Client: The target is the DAC domain of DisA, the DNA integrity scanning protein of Clostridium botulinum: DKELMNILKIMAPGTPLREGLENILRAKTGGLLILGDSDQILKLVDGGFKINSEYSPSYVYELAKMDGSIVLSSDLKKILCANAQLIPDSSIPTFETGTRHRTADRVAKQTGAIVIAISQRRNIITVYKGGIKYVLRDS

The starting binder is a nanobody: QLQLVESGGGLVQAGGSMRLSCAASGFIFNGPSGWHRQAPGKQRELVAKIDRDDTDYDDSVKGRFTISRDNTKNTVYLQMNSLKVEDTAVYYCAAYHKRYILDYEYWGQGTQVTVSS

Co-folded model of the target and the binder:
């Protein structure tokens, strides 16, 4: 399945994305990241700081200390903005109970983008894409 | 073809009871599953959820609705008692199907429940 393979590739140990996510876990700050810069994605982004820098695992570590979300370019080479609120259509159903995870699930369904929610309390990384969910535990 | 099919909906008088069924075709219930409803002019809302032995209910239906899963029939049920006019909605079954390390979310087409006074 192409979607399975894509998610596994970007989440593989040693990738720059995986390193960034693990850095955020170690920071105990939680996180919310959306991967993509299509018009449909950018319409959901409200506020935040324009960053427009090269992607770095250490940068997302620092940026995740702020509330809100981090938006990465579709090729995962740039950090577009941070501290941004994601405003998905609230009519999109979700099984999730926490605000961060409900937002992530809805955005992923609405846009087709990969959205990643990090829970420091549960020590898990959850990846959402169009009704597909991948939970990475205790890594 | 992987799909969820709801049945059991229809017209019922207030105070009555009704049981909805949701059968999975092409896969086995092996993850969280549940029922959502959408009343006219409202957003779709979670009604009841079951994951193994854990159940969770919206406050508006606690004590009146019961969700259960029968793995031998590959079916999830929603028993609705003491029905009220405000329970009128299209009820949708939803479930995650675990395939390897991924959870895939599936939705049924919905079944109409109409509660008349």
């Amino acid at each position: 399945d192409k979607e399975l393979m894509n998610i596994l590739k970007i989440m593989a140990p040693g990738t720059p994305l995986r390193e960034g996510l693990e850095n955020i876990l170690r920071a105990k700050t939680g996180g919310l990241l959306i991967l993509g810069d299509s018009d449909q994605i950018l319409k959901l982004v409200d506020g935040g700081f324009k960053i427009n820098s090269e992607y770095s695992p250490s940068y997302v570590y620092e940026l995740a200390k702020m509330d809100g979300s981090i938006v990465l370019s579709s090729d995962l080479k740039k950090i577009l903005c941070a501290n941004a609120q994601l405003i998905p259509d609230s009519s999109i159903p979700t099984f999730e109970t926490g605000t961060r995870h409900r937002t992530a699930d809805r955005v992923a369904k609405q846009t087709g983008a990969i959205v990643i929610a990090i829970s420091q309390r549960r020590n898990i990384i959850t990846v959402y894409k169009g009704g597909i969910k991948y939970v990475l535990r205790d890594s | 073809q992987l799909q969820l099919v709801e049945s059991g909906g229809g017209l019922v008088q207030a105070g009555g009871s009704m049981r909805l069924s949701c059968a999975a075709s092409g896969f086995i219930f092996n993850g969280p599953s549940g029922w959502h409803r959408q009343a006219p002019g409202k957003q779709r809302e979670l009604v009841a959820k079951i994951d193994r032995d854990d159940t969770d209910y919206d406050d508006s239906v606690k004590g009146r609705f019961t969700i259960s899963r029968d793995n031998t029939k590959n079916t999830v049920y929603l028993q609705m008692n003491s029905l009220k006019v405000e329970d009128t909605a299209v009820y949708y079954c939803a479930a995650y199907h675990k395939r390897y390390i991924l959870d895939y979310e599936y939705w049924g087409q919905g079944t109409q429940v109409t509660v008349s006074s």

How does it sit?

Consultant: Every structure and binding change here is a computed prediction, not a measurement. Numbering is sequential along each chain, with no antibody scheme, and residues are the binder's unless I assign them to the target.

CDR3 runs along a target strand, with Asp103 and Glu105 forming backbone hydrogen bonds to target Lys133 and Gly131. Glu105 also makes a salt bridge to target Lys109. Ile101, Leu102 and Tyr104 cover a hydrophobic patch of target Leu4, Leu8, Ile132 and Tyr134.

On a target loop, Phe95 is surrounded by binder His36, Leu46, Lys49, Ala94, Tyr96 and Glu105. Framework residues Gln43, Arg44 and Trp107 meet the same loop at target Ser90, Ser91 and Pro93.

Client: What does R52G/Y96F do to target engagement?

Consultant: Probably little. Position 52 in CDR2 has no stable contact either way. Without the hydroxyl, Phe96 stays against target Phe95 but leaves target Lys133, and Gln43 loses its hydrogen bond to target Ser90. The starting design remains the template, the best design so far.

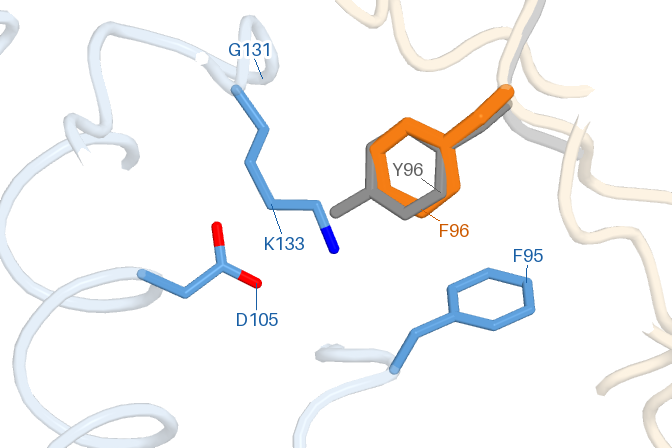
Y96F near target Phe95, Asp105, Gly131 and Lys133, with the old side chain gray, the new one orange and target residues blue. Each close-up shows one of several predicted models, with close polar atoms joined by dashes; the discussion ignores those that don't recur across predictions.

Client: Is G34L/Y96K/I101W predicted to improve on the template?

Consultant: No, it is roughly equal, though in a different pose. Leu34 and Lys96 hold no contact with target Phe95. The larger Trp101 keeps target Leu8 and trades target Tyr134 for Met11, Ala12, Pro13 and Leu136. Since the binder moves, this says little about how these swaps suit the original pose.

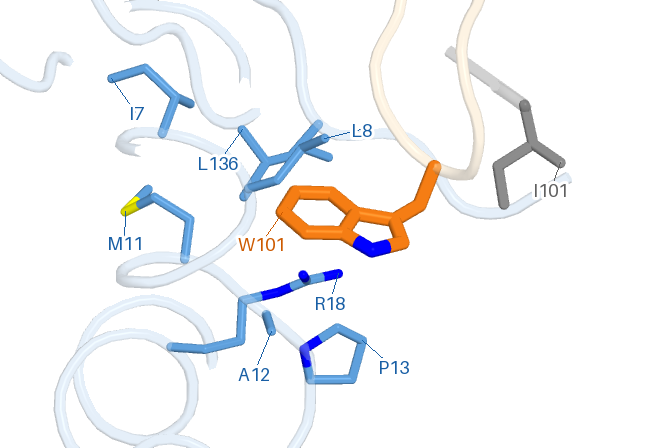
I101W near target Leu8, Met11, Ala12, Pro13 and Leu136, with the old binder overlaid on the new pose.

Client: Is I101G a gain, a loss or neutral for binding?

Consultant: Neutral, as modelled. Isoleucine rests against target Leu8 and Tyr134, whereas glycine only grazes the target strand around Tyr134. That hydrophobic side chain appears dispensable.

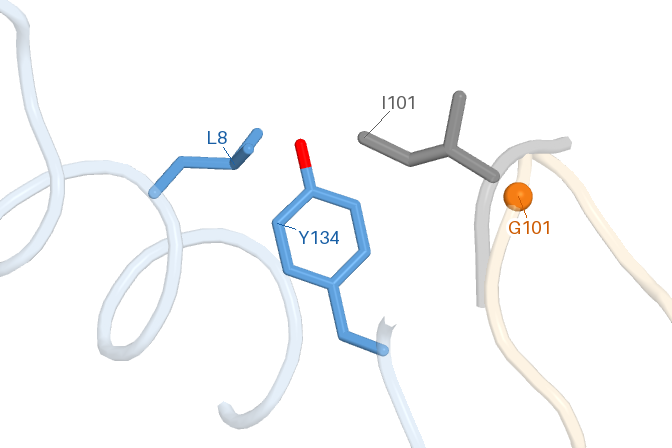
I101G beside target Leu8 and Tyr134.

Client: What consequence do you predict for P32V?

Consultant: Probably far weaker engagement. Pro32 in CDR1 has no persistent target contact, yet with valine the binder cannot be placed reliably. The contacts don't explain this.

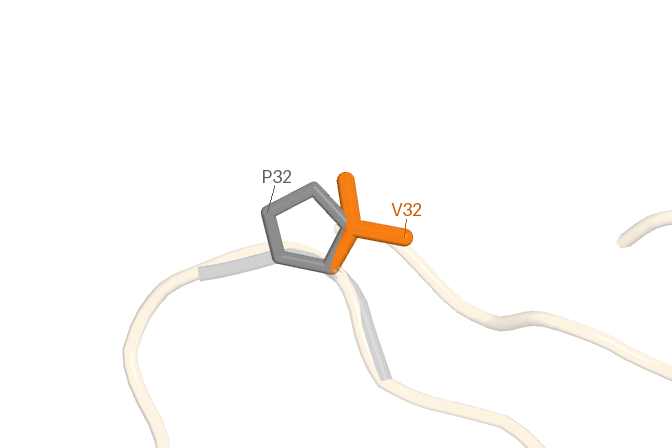
P32V with the old binder overlaid on the new pose and no target residue close enough to draw.

Client: Would Y96D/D103L be an improvement?

Consultant: No, a large predicted step backward. In the template, Tyr96 touches target Phe95 and Lys133, and Asp103 pairs with that lysine's backbone. This candidate has no dependable pose, and alone it cannot tell us which swap is responsible.

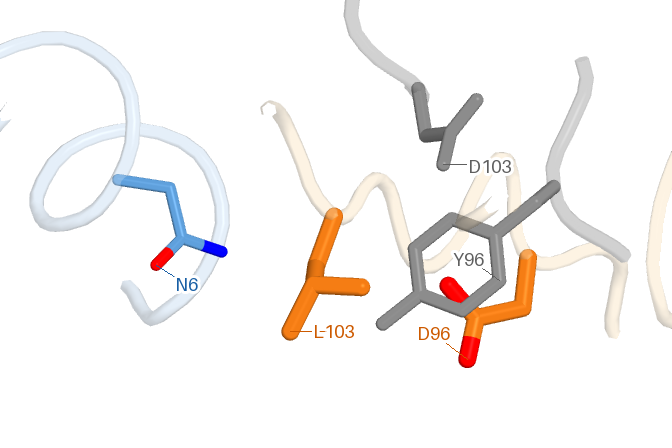
Y96D/D103L with target Asn6, the old binder overlaid on the new pose.

Client: How would you label G34V?

Consultant: A large predicted loss. Gly34 lies just within reach of target Phe95, and valine leaves the pose uncertain. A branched side chain may crowd the space that ring occupies in the original pose.

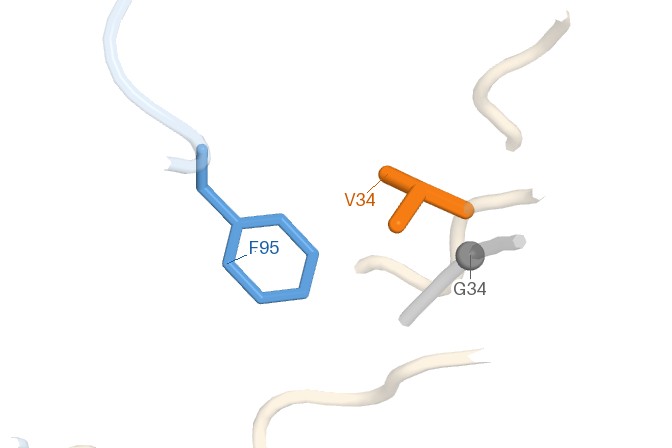
G34V beside target Phe95.

Client: What should D103L alone do to engagement?

Consultant: Probably make it much stronger, and this candidate becomes the template. Like aspartate, leucine lies against target Lys133 and hydrogen-bonds to its backbone, so the contacts don't explain the gain. Leucine may favor strand geometry, or better suit the lysine's hydrocarbon stem. The result also points to Y96D as the harmful swap in the earlier pair.

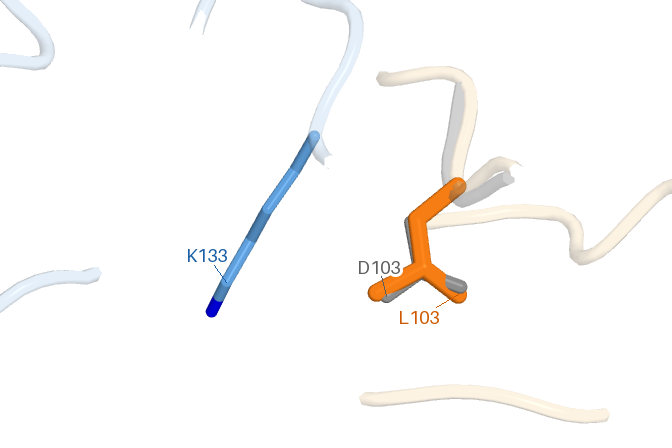
D103L beside target Lys133.

Client: Does K98E/I101G improve on that template?

Consultant: No, it is a slight step backward in the prediction. Position 98 reverses charge but has no lasting contact in either form. Gly101 gives up target Leu8 and only brushes target Tyr134, while Leu46 leaves target Phe95 and Gln43 loses some contact with target Ser90. Neither swap can be singled out.

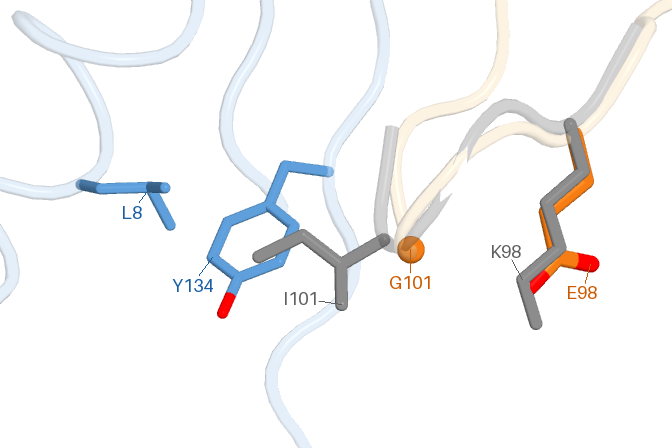
K98E/I101G with target Leu8 and Tyr134.

Client: Gain, loss or neutral for E105Y?

Consultant: A predicted loss. Tyrosine keeps the backbone bond to target Gly131 and reaches target Pro93, but cannot form the salt bridge to target Lys109. Lys49 also loses its hydrogen bond to target Phe95. The charge pair seems worth more than the added bulk, even with the target's negative Asp105 nearby.

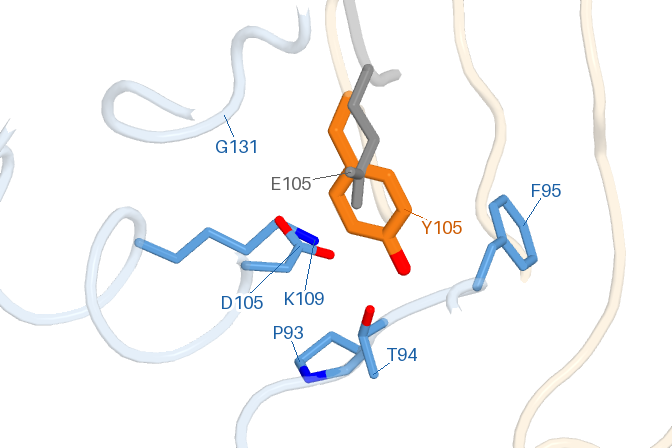
E105Y among target Pro93, Phe95, Asp105, Lys109 and Gly131.

Client: What do you expect from A95Y?

Consultant: Probably weaker engagement. The binder's Ala95 skims the target's Phe95, while tyrosine finds no stable contact. Neighboring Ala94 comes away from that ring, and the Lys49 hydrogen bond goes too, suggesting that the bulk distorts the pocket.

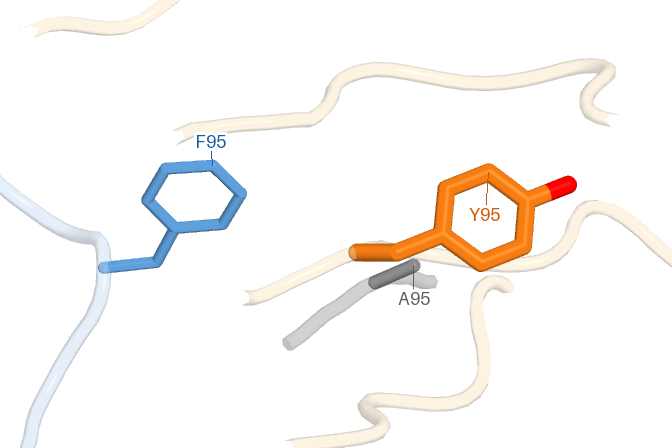
A95Y near target Phe95.

Client: Is I101F predicted to beat the template?

Consultant: No, they are roughly equal. Phenylalanine keeps target Leu8 and Tyr134 and adds target Met5. Covering more of this helix apparently brings little.

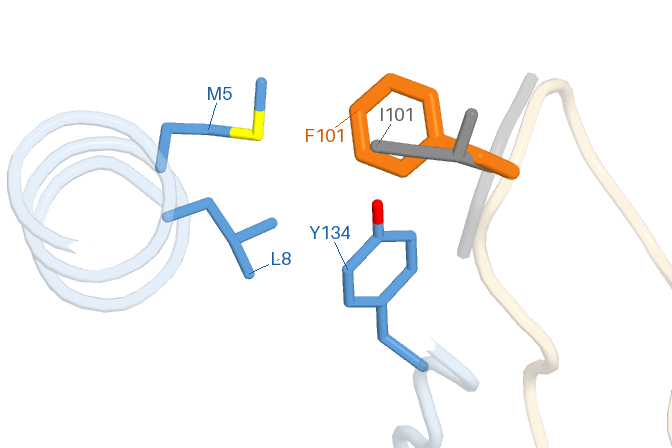
I101F beside target Met5, Leu8 and Tyr134.

Client: Which label fits G34L/Y104L?

Consultant: A large computed loss. No trustworthy pose emerges. Leu34 might crowd target Phe95 where glycine leaves room, or Leu104 might be a poor substitute for the ring against target Ile132. The two effects can't be separated.

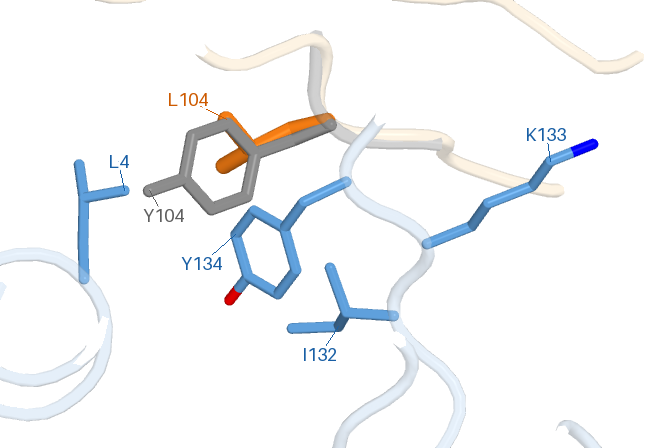
Y104L near target Leu4, Ile132, Lys133 and Tyr134, with the old binder overlaid on the new pose.

Client: How would K49I affect engagement?

Consultant: It probably weakens it. Lys49 in CDR2 donates a hydrogen bond to the backbone of target Phe95, which an isoleucine side chain cannot do. The binder shifts pose, placing Ile49 against target Met5, so that bond may help set the orientation.

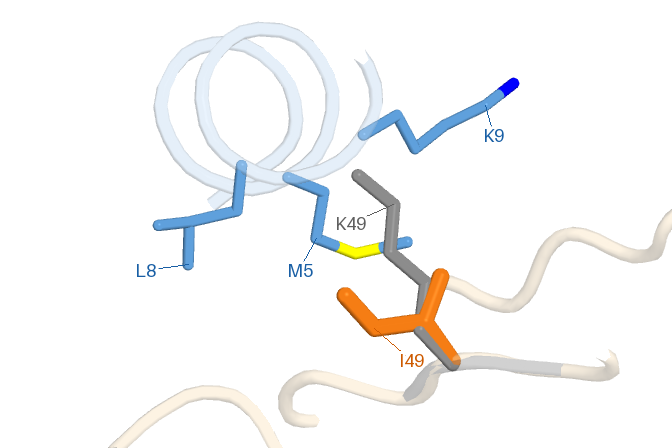
K49I near target Met5, Leu8 and Lys9, with the old binder overlaid on the new pose.

Client: Is G34L/E105W expected to be an improvement?

Consultant: No, a large step backward. Trp105 retains the backbone bond to target Gly131 but forfeits the salt bridge. Leu34 makes only glancing contact, while His36 loses both target Phe95 and a hydrogen bond to the backbone of target Thr94. Lost charge and crowding could both contribute.

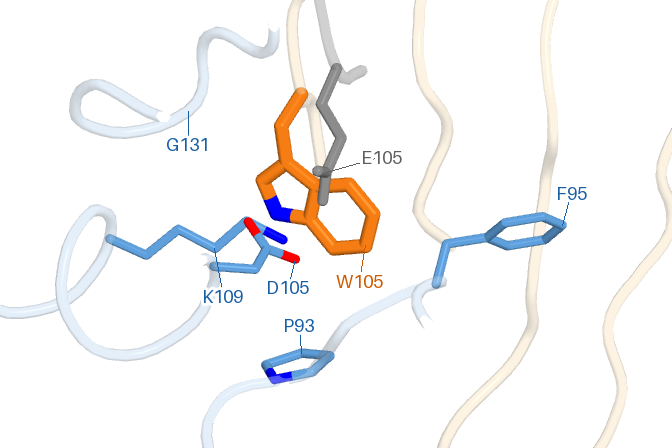
E105W among target Pro93, Phe95, Asp105, Lys109 and Gly131.

Client: Is N30T/Y96F a gain, a loss or neutral?

Consultant: A predicted gain, and both swaps join D103L in the template. Position 30 in CDR1 stays off the target, and Phe96 touches target Phe95 and Lys133 just as tyrosine does. Leu102 picks up target Ile7, which may help. Neither swap is tested alone, so the credit remains open.

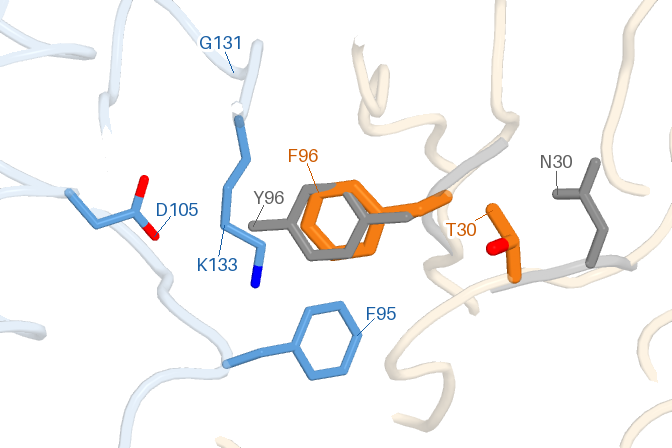
N30T/Y96F with target Phe95, Asp105, Gly131 and Lys133.

Client: What is the consequence of I28T/P32V/I101G?

Consultant: Probably no real change in engagement. Position 28 stays out of contact. Gly101 sheds target Leu4 and Leu8, and Leu102 leaves target Ile7. In this template Pro32 touches target Phe95, and valine does likewise. Given its large cost in the starting design, P32V seems to depend on the surrounding sequence.

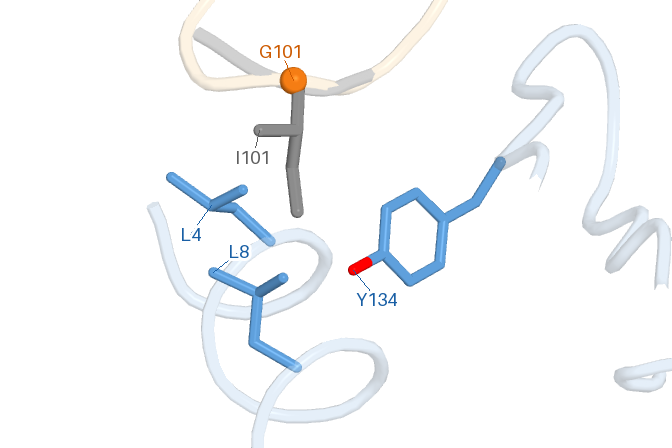
I101G beside target Leu4, Leu8 and Tyr134.

Client: Does K49Q/A94F/Y104I come out ahead?

Consultant: No, it is predicted to fall far behind. Positions 49 and 94 both lose target Phe95, and in the altered pose Ile104 meets target Leu4 and Tyr134 instead of Ile132. Disruption of the pocket is plausible, but no single swap can be blamed.

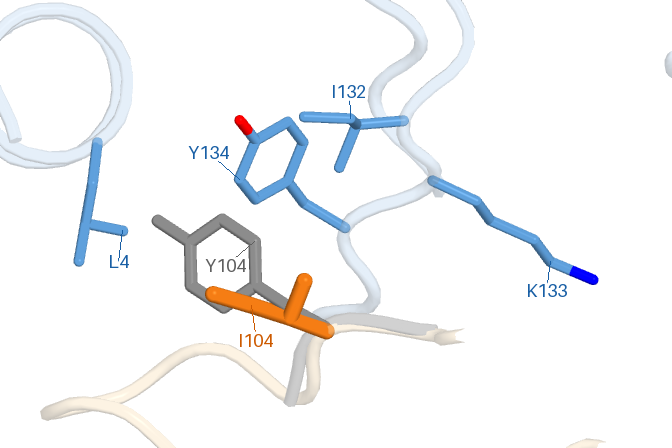
Y104I near target Leu4, Ile132, Lys133 and Tyr134, with the old binder overlaid on the new pose.

Client: How would you classify P32V/D56Y/Y100G?

Consultant: As a predicted gain, so all three swaps enter the template. Val32 maintains the contact with target Phe95. Tyr56 in CDR2 settles against target Thr97, which aspartate scarcely reaches, and Gly100 gives up the tyrosine's contact with target Leu4. The new ring or a more flexible CDR3 might help, but this candidate isolates neither.

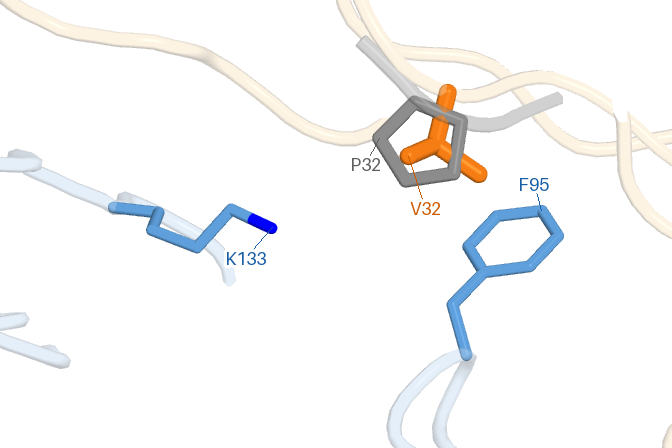
P32V near target Phe95 and Lys133.

Client: And what does the reversal Y56D do to engagement?

Consultant: Probably very little, so the template keeps Tyr56. The contact with target Thr97 disappears, as do the hydrogen bonds from His36 and Gln43. Meanwhile Arg99 forms a salt bridge to target Asp1, and Ile101 and Leu102 reach target Leu4 and Ile7. The preceding gain therefore seems not to require Tyr56.

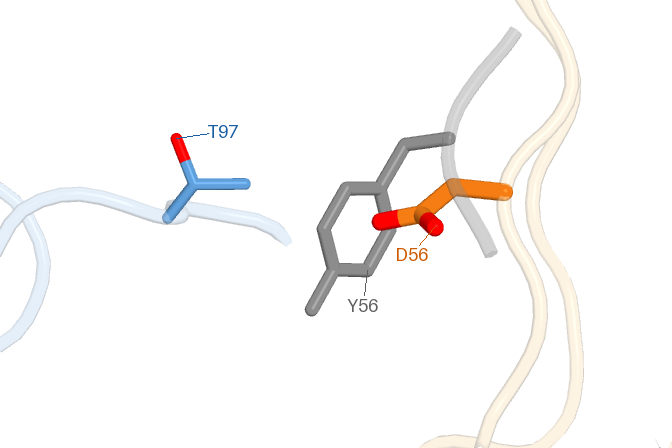
Y56D beside target Thr97.

Client: Which design is best overall?

Consultant: The one carrying N30T/P32V/D56Y/Y96F/Y100G/D103L. It has a confidently modelled interface and is predicted to bind far better than the start: QLQLVESGGGLVQAGGSMRLSCAASGFIFTGVSGWHRQAPGKQRELVAKIDRDDTYYDDSVKGRFTISRDNTKNTVYLQMNSLKVEDTAVYYCAAFHKRGILLYEYWGQGTQVTVSS

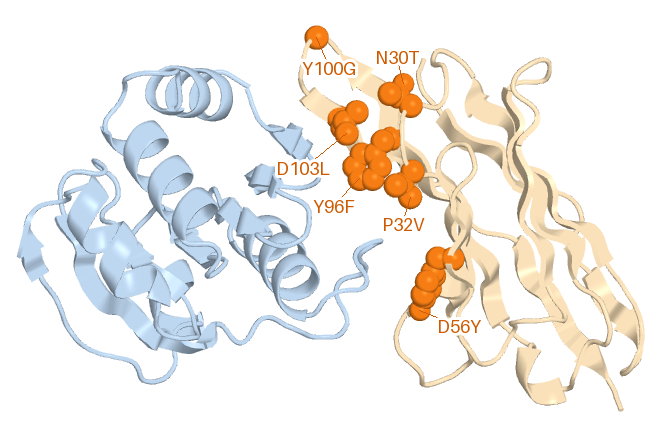
The final complex, with the target pale blue, the binder pale orange and side chains that differ from the start as orange spheres.

Client: What does this target want from a binder?

Consultant: The predictions favor a CDR3 whose backbone pairs with target Lys133 and Gly131 through positions 103 and 105. Leucine in place of aspartate at 103 is the clearest single gain, and glutamate is preferred at 105, apparently for its salt bridge to target Lys109. Leu102 and Tyr104 cover the adjoining hydrophobic patch, while position 101 accepts either glycine or phenylalanine.

They also favor a pocket for target Phe95: an aromatic ring at 96, small residues at 34, 94 and 95, His36 and Leu46 as lining, and Lys49 bonding to the target backbone. The things to avoid are added bulk around that pocket, aspartate at 96, and trading the charges at 49 or 105 for hydrophobic or aromatic side chains. Valine at 32 needs judging afresh in each template.